A phenylalanine on a loop of bacterial Glutaredoxin 3 is the most distinctive residue of this target site. Beside it runs a helix bearing two tryptophans, with charged side chains and a second, largely hydrophobic loop nearby.

Target sequence: MTRIEIYSSPFCPFCWQARWLLHRKGVKAVKIPIRMYLGIKLPTRNLRQMVERSGGDHTVPQIFVDGKYLGTEEHLEQLEASGQLDDILQGRRPAPDPGV

Starting design, a helical minibinder of 78 residues: SKEERARRGVNFVFRIVGKFDPEAARRERAKNEAFLREIFADEFTEEEAREVFRRFDAMPESQQRAEAELFIRVLARV

This is the structural model for those sequences.
Amino acid sequence: MTRIEIYSSPFCPFCWQARWLLHRKGVKAVKIPIRMYLGIKLPTRNLRQMVERSGGDHTVPQIFVDGKYLGTEEHLEQLEASGQLDDILQGRRPAPDPGV
Amino acid sequence: SKEERARRGVNFVFRIVGKFDPEAARRERAKNEAFLREIFADEFTEEEAREVFRRFDAMPESQQRAEAELFIRVLARV
């Protein structure tokens, strides 16, 4: 069983979409919280690690599969639409690069 | 408690949606409440809730409507 990580903030609709899709796939993702205050993401260790691991992307959600960067909610949806997501979540195929 | 956070988060989502589309609020709440309670059980502390409510209430009505419409689109896909 693969380890799925998702960086998520409260009241983030795209975070809900990503977590719902993972839930429908029977995956219990590990949530890594990104705290918000006054409309700004707090500069915590979680935020710093998310930005480093995503190659500079400050947005939420960010999803990782077995430590490899999968992408954002949009990439998750693209992989679902192309029929690749199940194999990736189950470890039968590596997470592809999210593109440029 | 987890129950209080869950109730607080769900109530806020549907307050936002219900301000602009009461029918959508009733429909989506009936469909999605259990999942959203799970989402908010470990989130949405009282302090976070006050900040989120303050930010929303300070928005111009046109922006508030845009946020409600986004919530509806997302919830319809869940």

Every complex described here is a computed model, and every outcome is predicted from such models, not measured. Each trial alters the template, meaning the best design so far.

What does F71I do in the binder's fourth helix?

Prediction: It comes out far ahead and becomes the template. Phe71 lies against target Pro13 and Trp16, whereas Ile71 meets target Phe11, and binder Val74 gains contact with target Phe14. The smaller, branched side chain may let this helix settle more closely.

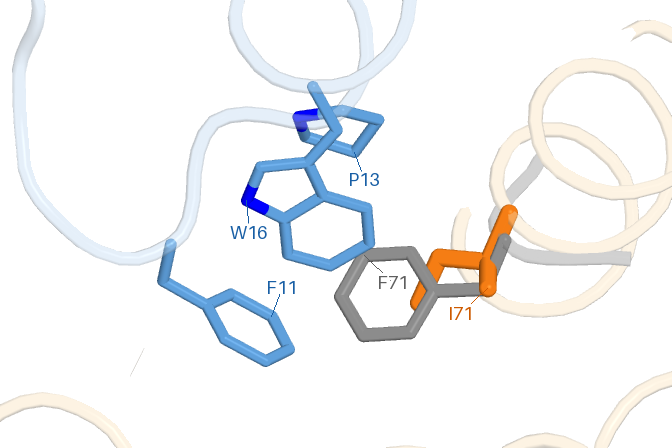
F71I with target Phe11, Pro13 and Trp16; in close-ups the old side chain is gray, the new one orange and target residues blue. Each close-up shows one of several predicted models, with close polar atoms joined by dashes; the discussion ignores those that don't recur across predictions.

How does V78M fare at the binder's last residue?

Prediction: It is far inferior by the score. Val78 rests on target Trp20, but with the longer methionine the binder cannot be placed reliably, leaving no contacts to explain the result.

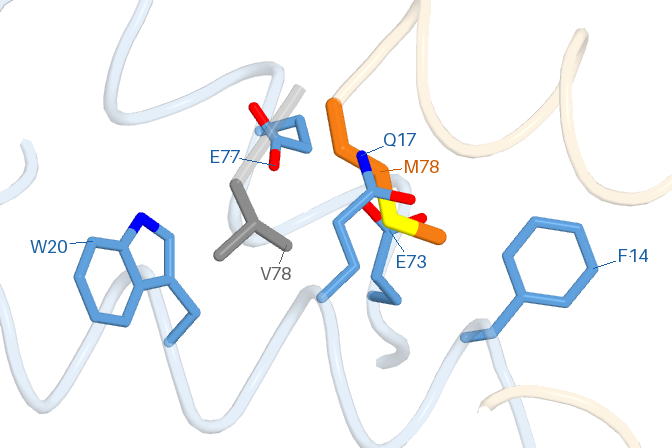
V78M overlaid on the template's pose, near target Gln17, Trp20 and Glu77.

What about E43F, in the loop after the binder's second helix?

Prediction: This change falls far behind. Glu43 forms salt bridges with target Arg19 and Lys31, while the variant has no dependable pose. A bulky, nonpolar ring may fit poorly beside these charges.

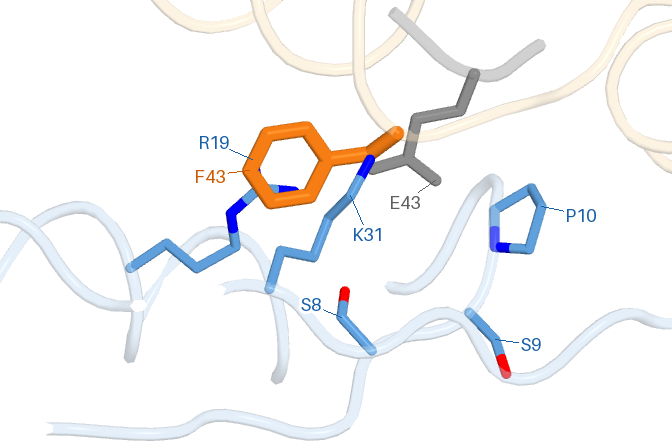
E43F overlaid on the template's pose, near target Pro10, Arg19 and Lys31.

And E43S at the same position?

Prediction: It too is far inferior by the score, so Glu43 stays. Ser43 gives up the salt bridges, instead touching target Phe11 and hydrogen bonding to its backbone. The binder adopts a different pose, so the result may reflect more than this local exchange.

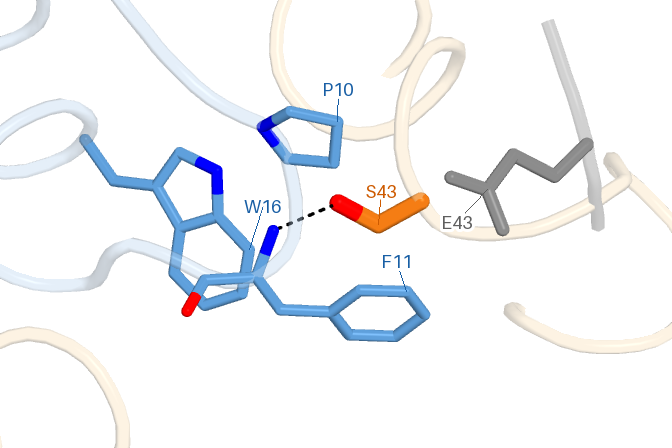
E43S with the old binder overlaid on the new pose, near target Pro10, Phe11 and Trp16.

What follows from F44L+L75M, in that loop and the fourth helix?

Prediction: The pair lands far behind. Phe44 covers target Pro10 and Phe11, but Leu44 only grazes Pro10. Met75 meets target Trp16 as Leu75 does. Lost aromatic packing is the likelier cause, though neither change is tested alone.

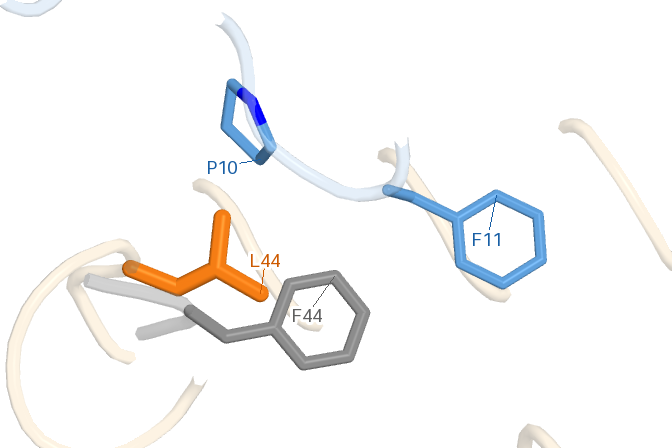
F44L with target Pro10 and Phe11.

Where does E48D+V78M stand, altering the third helix and the chain's end?

Prediction: It comes out ahead, and both changes enter the template. Asp48 keeps the glutamate's contact with target Pro10 and salt bridge to target Arg35. Met78 extends beyond target Trp20 to Trp16 and Gln17, and binder Phe35 gains target His23. Since V78M alone falls far behind, the shorter acid appears to help accommodate it, although the contacts do not show how.

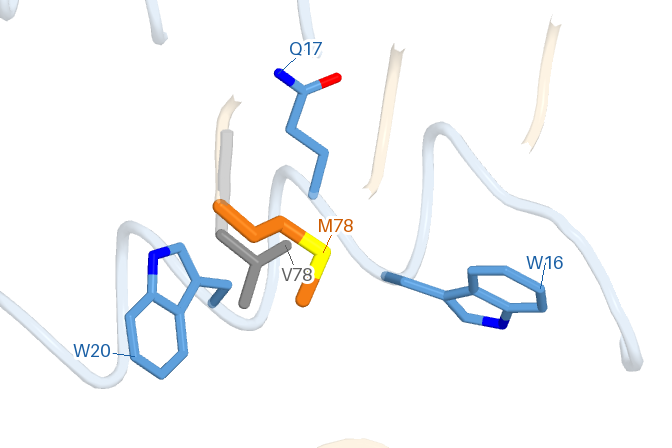
V78M with target Trp16, Gln17 and Trp20.

How does E51Y+R77T compare, in the third and fourth helices?

Prediction: It is inferior by the score. Tyr51 still touches target Tyr37 but lacks the glutamate's hydrogen bonds to the backbone of target Leu38 and Gly39. Thr77 trades a salt bridge with target Glu77 for a hydrogen bond to target Gln17, and binder Ile71 loses target Phe11. Either change could be responsible.

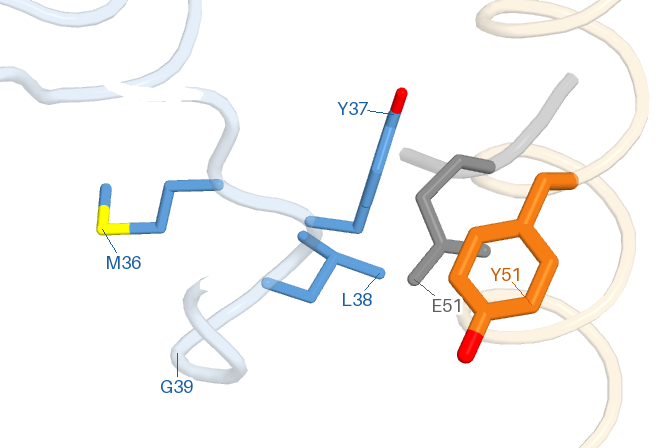
E51Y with target Tyr37, Leu38 and Gly39.

What happens with F40D+E43A, in the second helix and the following loop?

Prediction: The result is about level, and the template stands. Phe40 lies against target Phe11 and Trp16, whereas Asp40 only skims Pro10 and Trp16. Ala43 touches target Pro10 in place of bridging to Arg19 and Lys31. Elsewhere, binder Arg77 loses its salt bridge and Met78 loses target Gln17. New contacts may compensate: binder Ile39 makes a backbone hydrogen bond to target Arg19, and binder Glu51 reaches target Ile40.

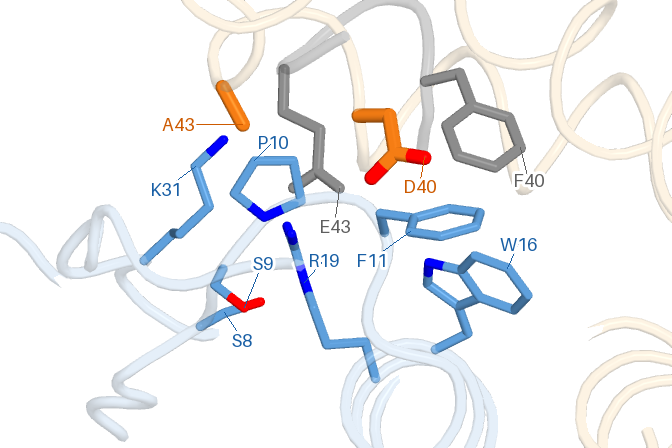
F40D+E43A with target Pro10, Phe11, Trp16, Arg19 and Lys31.

What is the effect of V52I in the third helix?

Prediction: It finishes far behind. Val52 sits against target Phe11, and the isoleucine variant yields no trustworthy placement. The contacts do not explain so large a response to one added carbon.

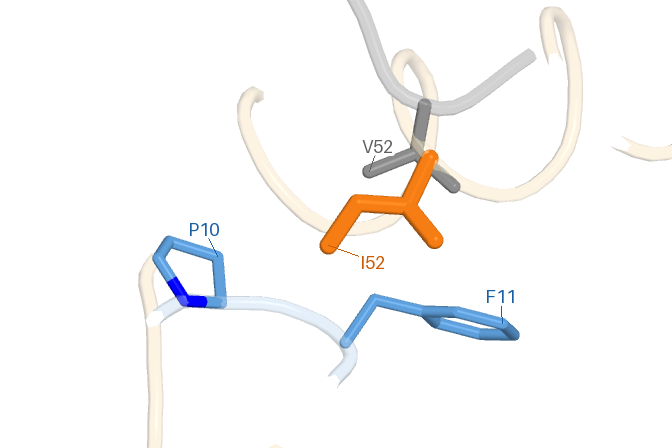
V52I overlaid on the template's pose, near target Pro10 and Phe11.

How does F35H+D42Y do, in the second helix and the loop beyond?

Prediction: By the score it is far inferior. Phe35 spans target Arg19, Trp20 and His23, while the more polar His35 keeps only Trp20. Asp42 forms salt bridges with target Arg19 and Lys31, plus a backbone hydrogen bond to Lys31; Tyr42 finds no lasting partner. Both losses may contribute, even though binder Glu43 gains packing against target Lys31.

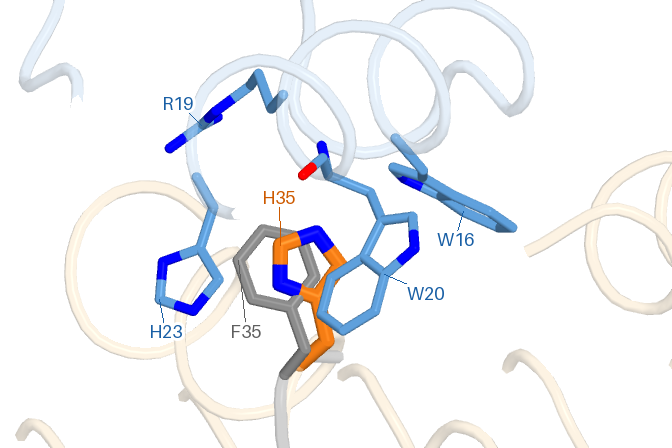
F35H with target Trp16, Arg19, Trp20 and His23.

What does I39V bring to the second helix?

Prediction: It comes out far behind. Ile39 leans on target Arg19, and with valine the binder's position becomes uncertain. The shorter side chain may lack the necessary reach.

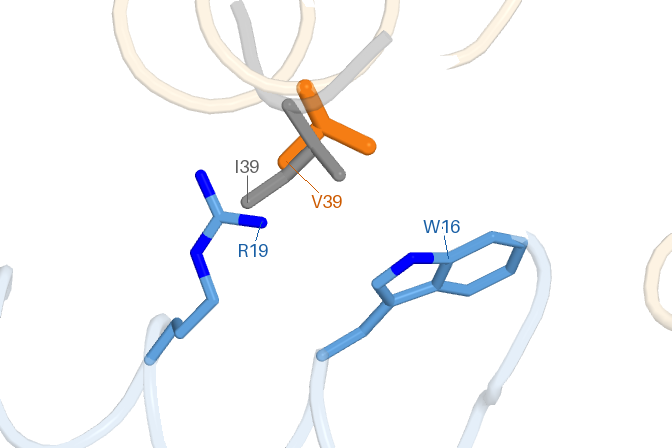
I39V with target Trp16 and Arg19.

Where does E51H leave the design?

Prediction: Roughly even, and Glu51 stays. His51 keeps contact with target Tyr37 but drops the hydrogen bonds to the backbone of target Leu38 and Gly39, which suggests that the third helix can do without them.

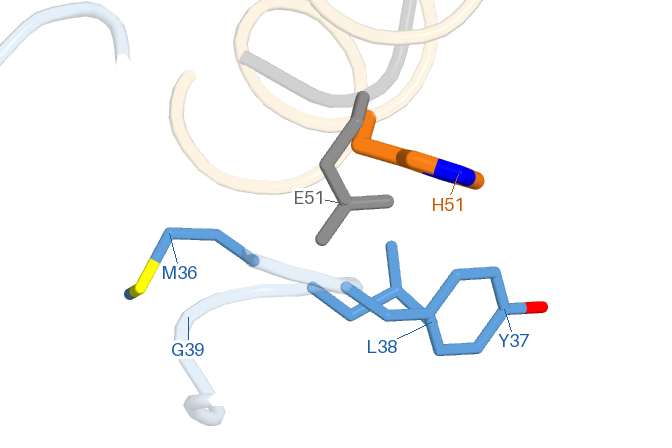
E51H with target Tyr37, Leu38 and Gly39.

And I71M, back in the fourth helix?

Prediction: It is comparable by the score, so Ile71 remains. Both side chains touch target Phe11 and Trp16, although binder Phe40 loses its contact with Trp16. A flexible hydrophobic chain seems to serve about as well as a branched one here.

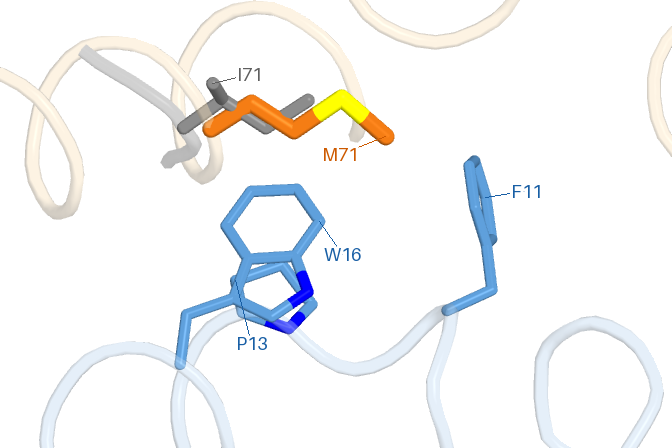
I71M with target Phe11, Pro13 and Trp16.

What comes of F12L in the first helix?

Prediction: It is superior by the score and joins the template. Leu12 meets target Phe11 just as Phe12 does, while binder Ile39 loses contact with target Arg19. Leucine may fit the target's ring more comfortably, but the contacts alone do not explain the gain.

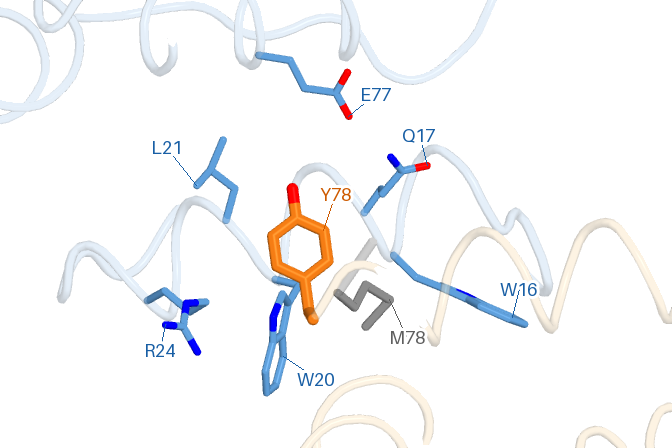
This close-up shows M78Y with target Trp16, Gln17 and Trp20.



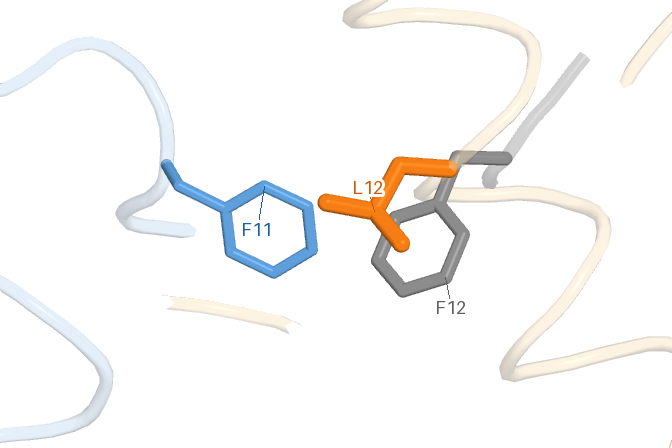
F12L with target Phe11.

How does L36Y fare in the second helix?

Prediction: It ends up far behind. Leu36 nestles against target Trp16, whereas Tyr36 makes no consistent target contact. The larger ring with its polar hydroxyl probably cannot occupy the same space.

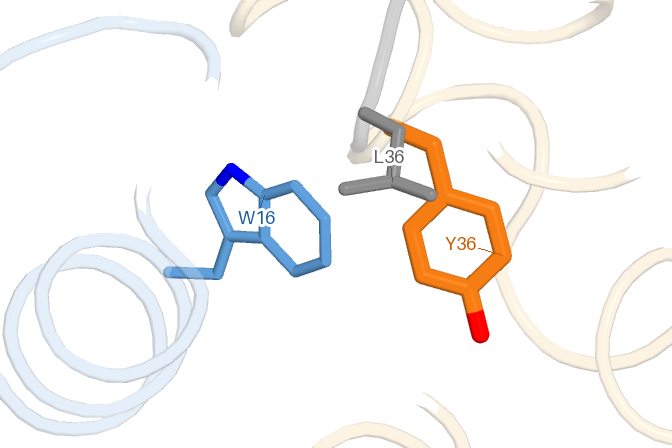
L36Y with target Trp16.

What does V52I do now that the template carries Leu12?

Prediction: It comes out about level and is not kept. Valine and isoleucine both touch target Phe11, Tyr37 and Leu38. The earlier trial of this change has Phe12 in the binder, so the smaller Leu12 may leave more room around target Phe11.

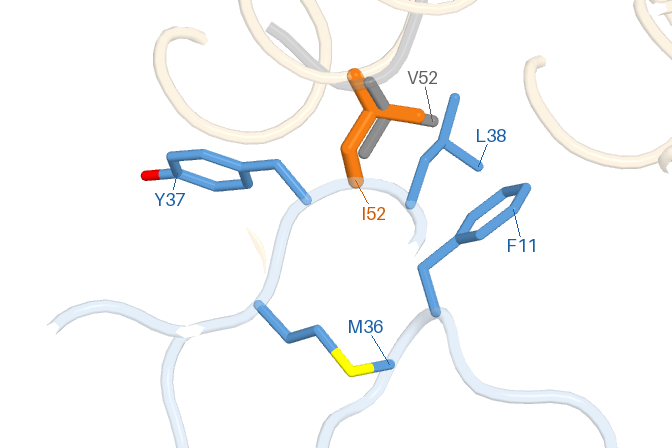
V52I with target Phe11, Tyr37 and Leu38.

What about F35D+V74W, in the second and fourth helices?

Prediction: The pair is far inferior by the score. Asp35 merely brushes target Trp20, where Phe35 spans Arg19, Trp20 and His23. Val74 touches target Pro13, Phe14 and Gln17; Trp74 shifts to Trp16 and Gln17, hydrogen bonding to the latter. Binder Glu38, Ile39 and Asp42 gain contacts along the target helix, but binder Leu12 and Val13 lose target Phe11, and Leu36 loses target Trp16. The central packing appears disturbed, though neither change is isolated.

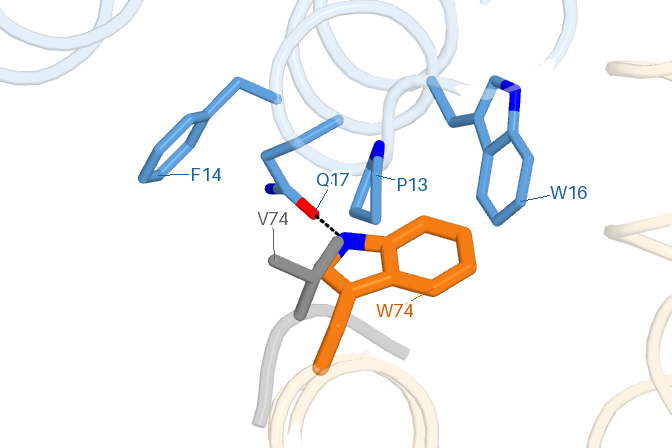
V74W with target Pro13, Phe14, Trp16 and Gln17.

And how does M78Y compare, tried at the chain's end just before F12L, on the template that still has Phe12?

Prediction: It falls far behind that template. Met78 touches target Trp16, Gln17 and Trp20, but Tyr78 misses Trp16. Binder Val74 also loses target Phe14, and Leu75 loses target Trp16, suggesting that the rigid ring displaces the fourth helix.

The best design overall carries F12L+E48D+F71I+V78M and comes out far ahead of the start in the prediction: SKEERARRGVNLVFRIVGKFDPEAARRERAKNEAFLREIFADEFTEEDAREVFRRFDAMPESQQRAEAELIIRVLARM

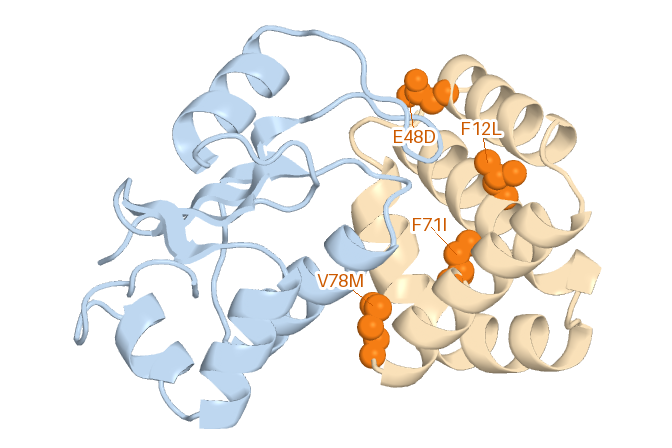
The final complex, with the target pale blue, the binder pale orange and side chains that differ from the start as orange spheres.

What does this target want from a binder?

The predictions favor a hydrophobic face around target Phe11 and Trp16, built from moderately sized aliphatic side chains: binder Leu12, Leu36, Ile39, Val52 and isoleucine or methionine at 71. Binder Val74 covers target Pro13 and Phe14, and Met78, favored when paired with Asp48, reaches both tryptophans of the site. Paired changes also suggest keeping binder Phe35 against target Trp20 and binder Phe44 against target Pro10 and Phe11.

At the rim, the final model pairs binder Glu43 with target Lys31 and binder Arg77 with target Glu77, though one variant stays level without either bridge, and binder position 51 tolerates histidine. The predictions disfavor aromatic rings at binder positions 12, 36, 43, 71 and 78, serine at 43 and shortening to valine at 39.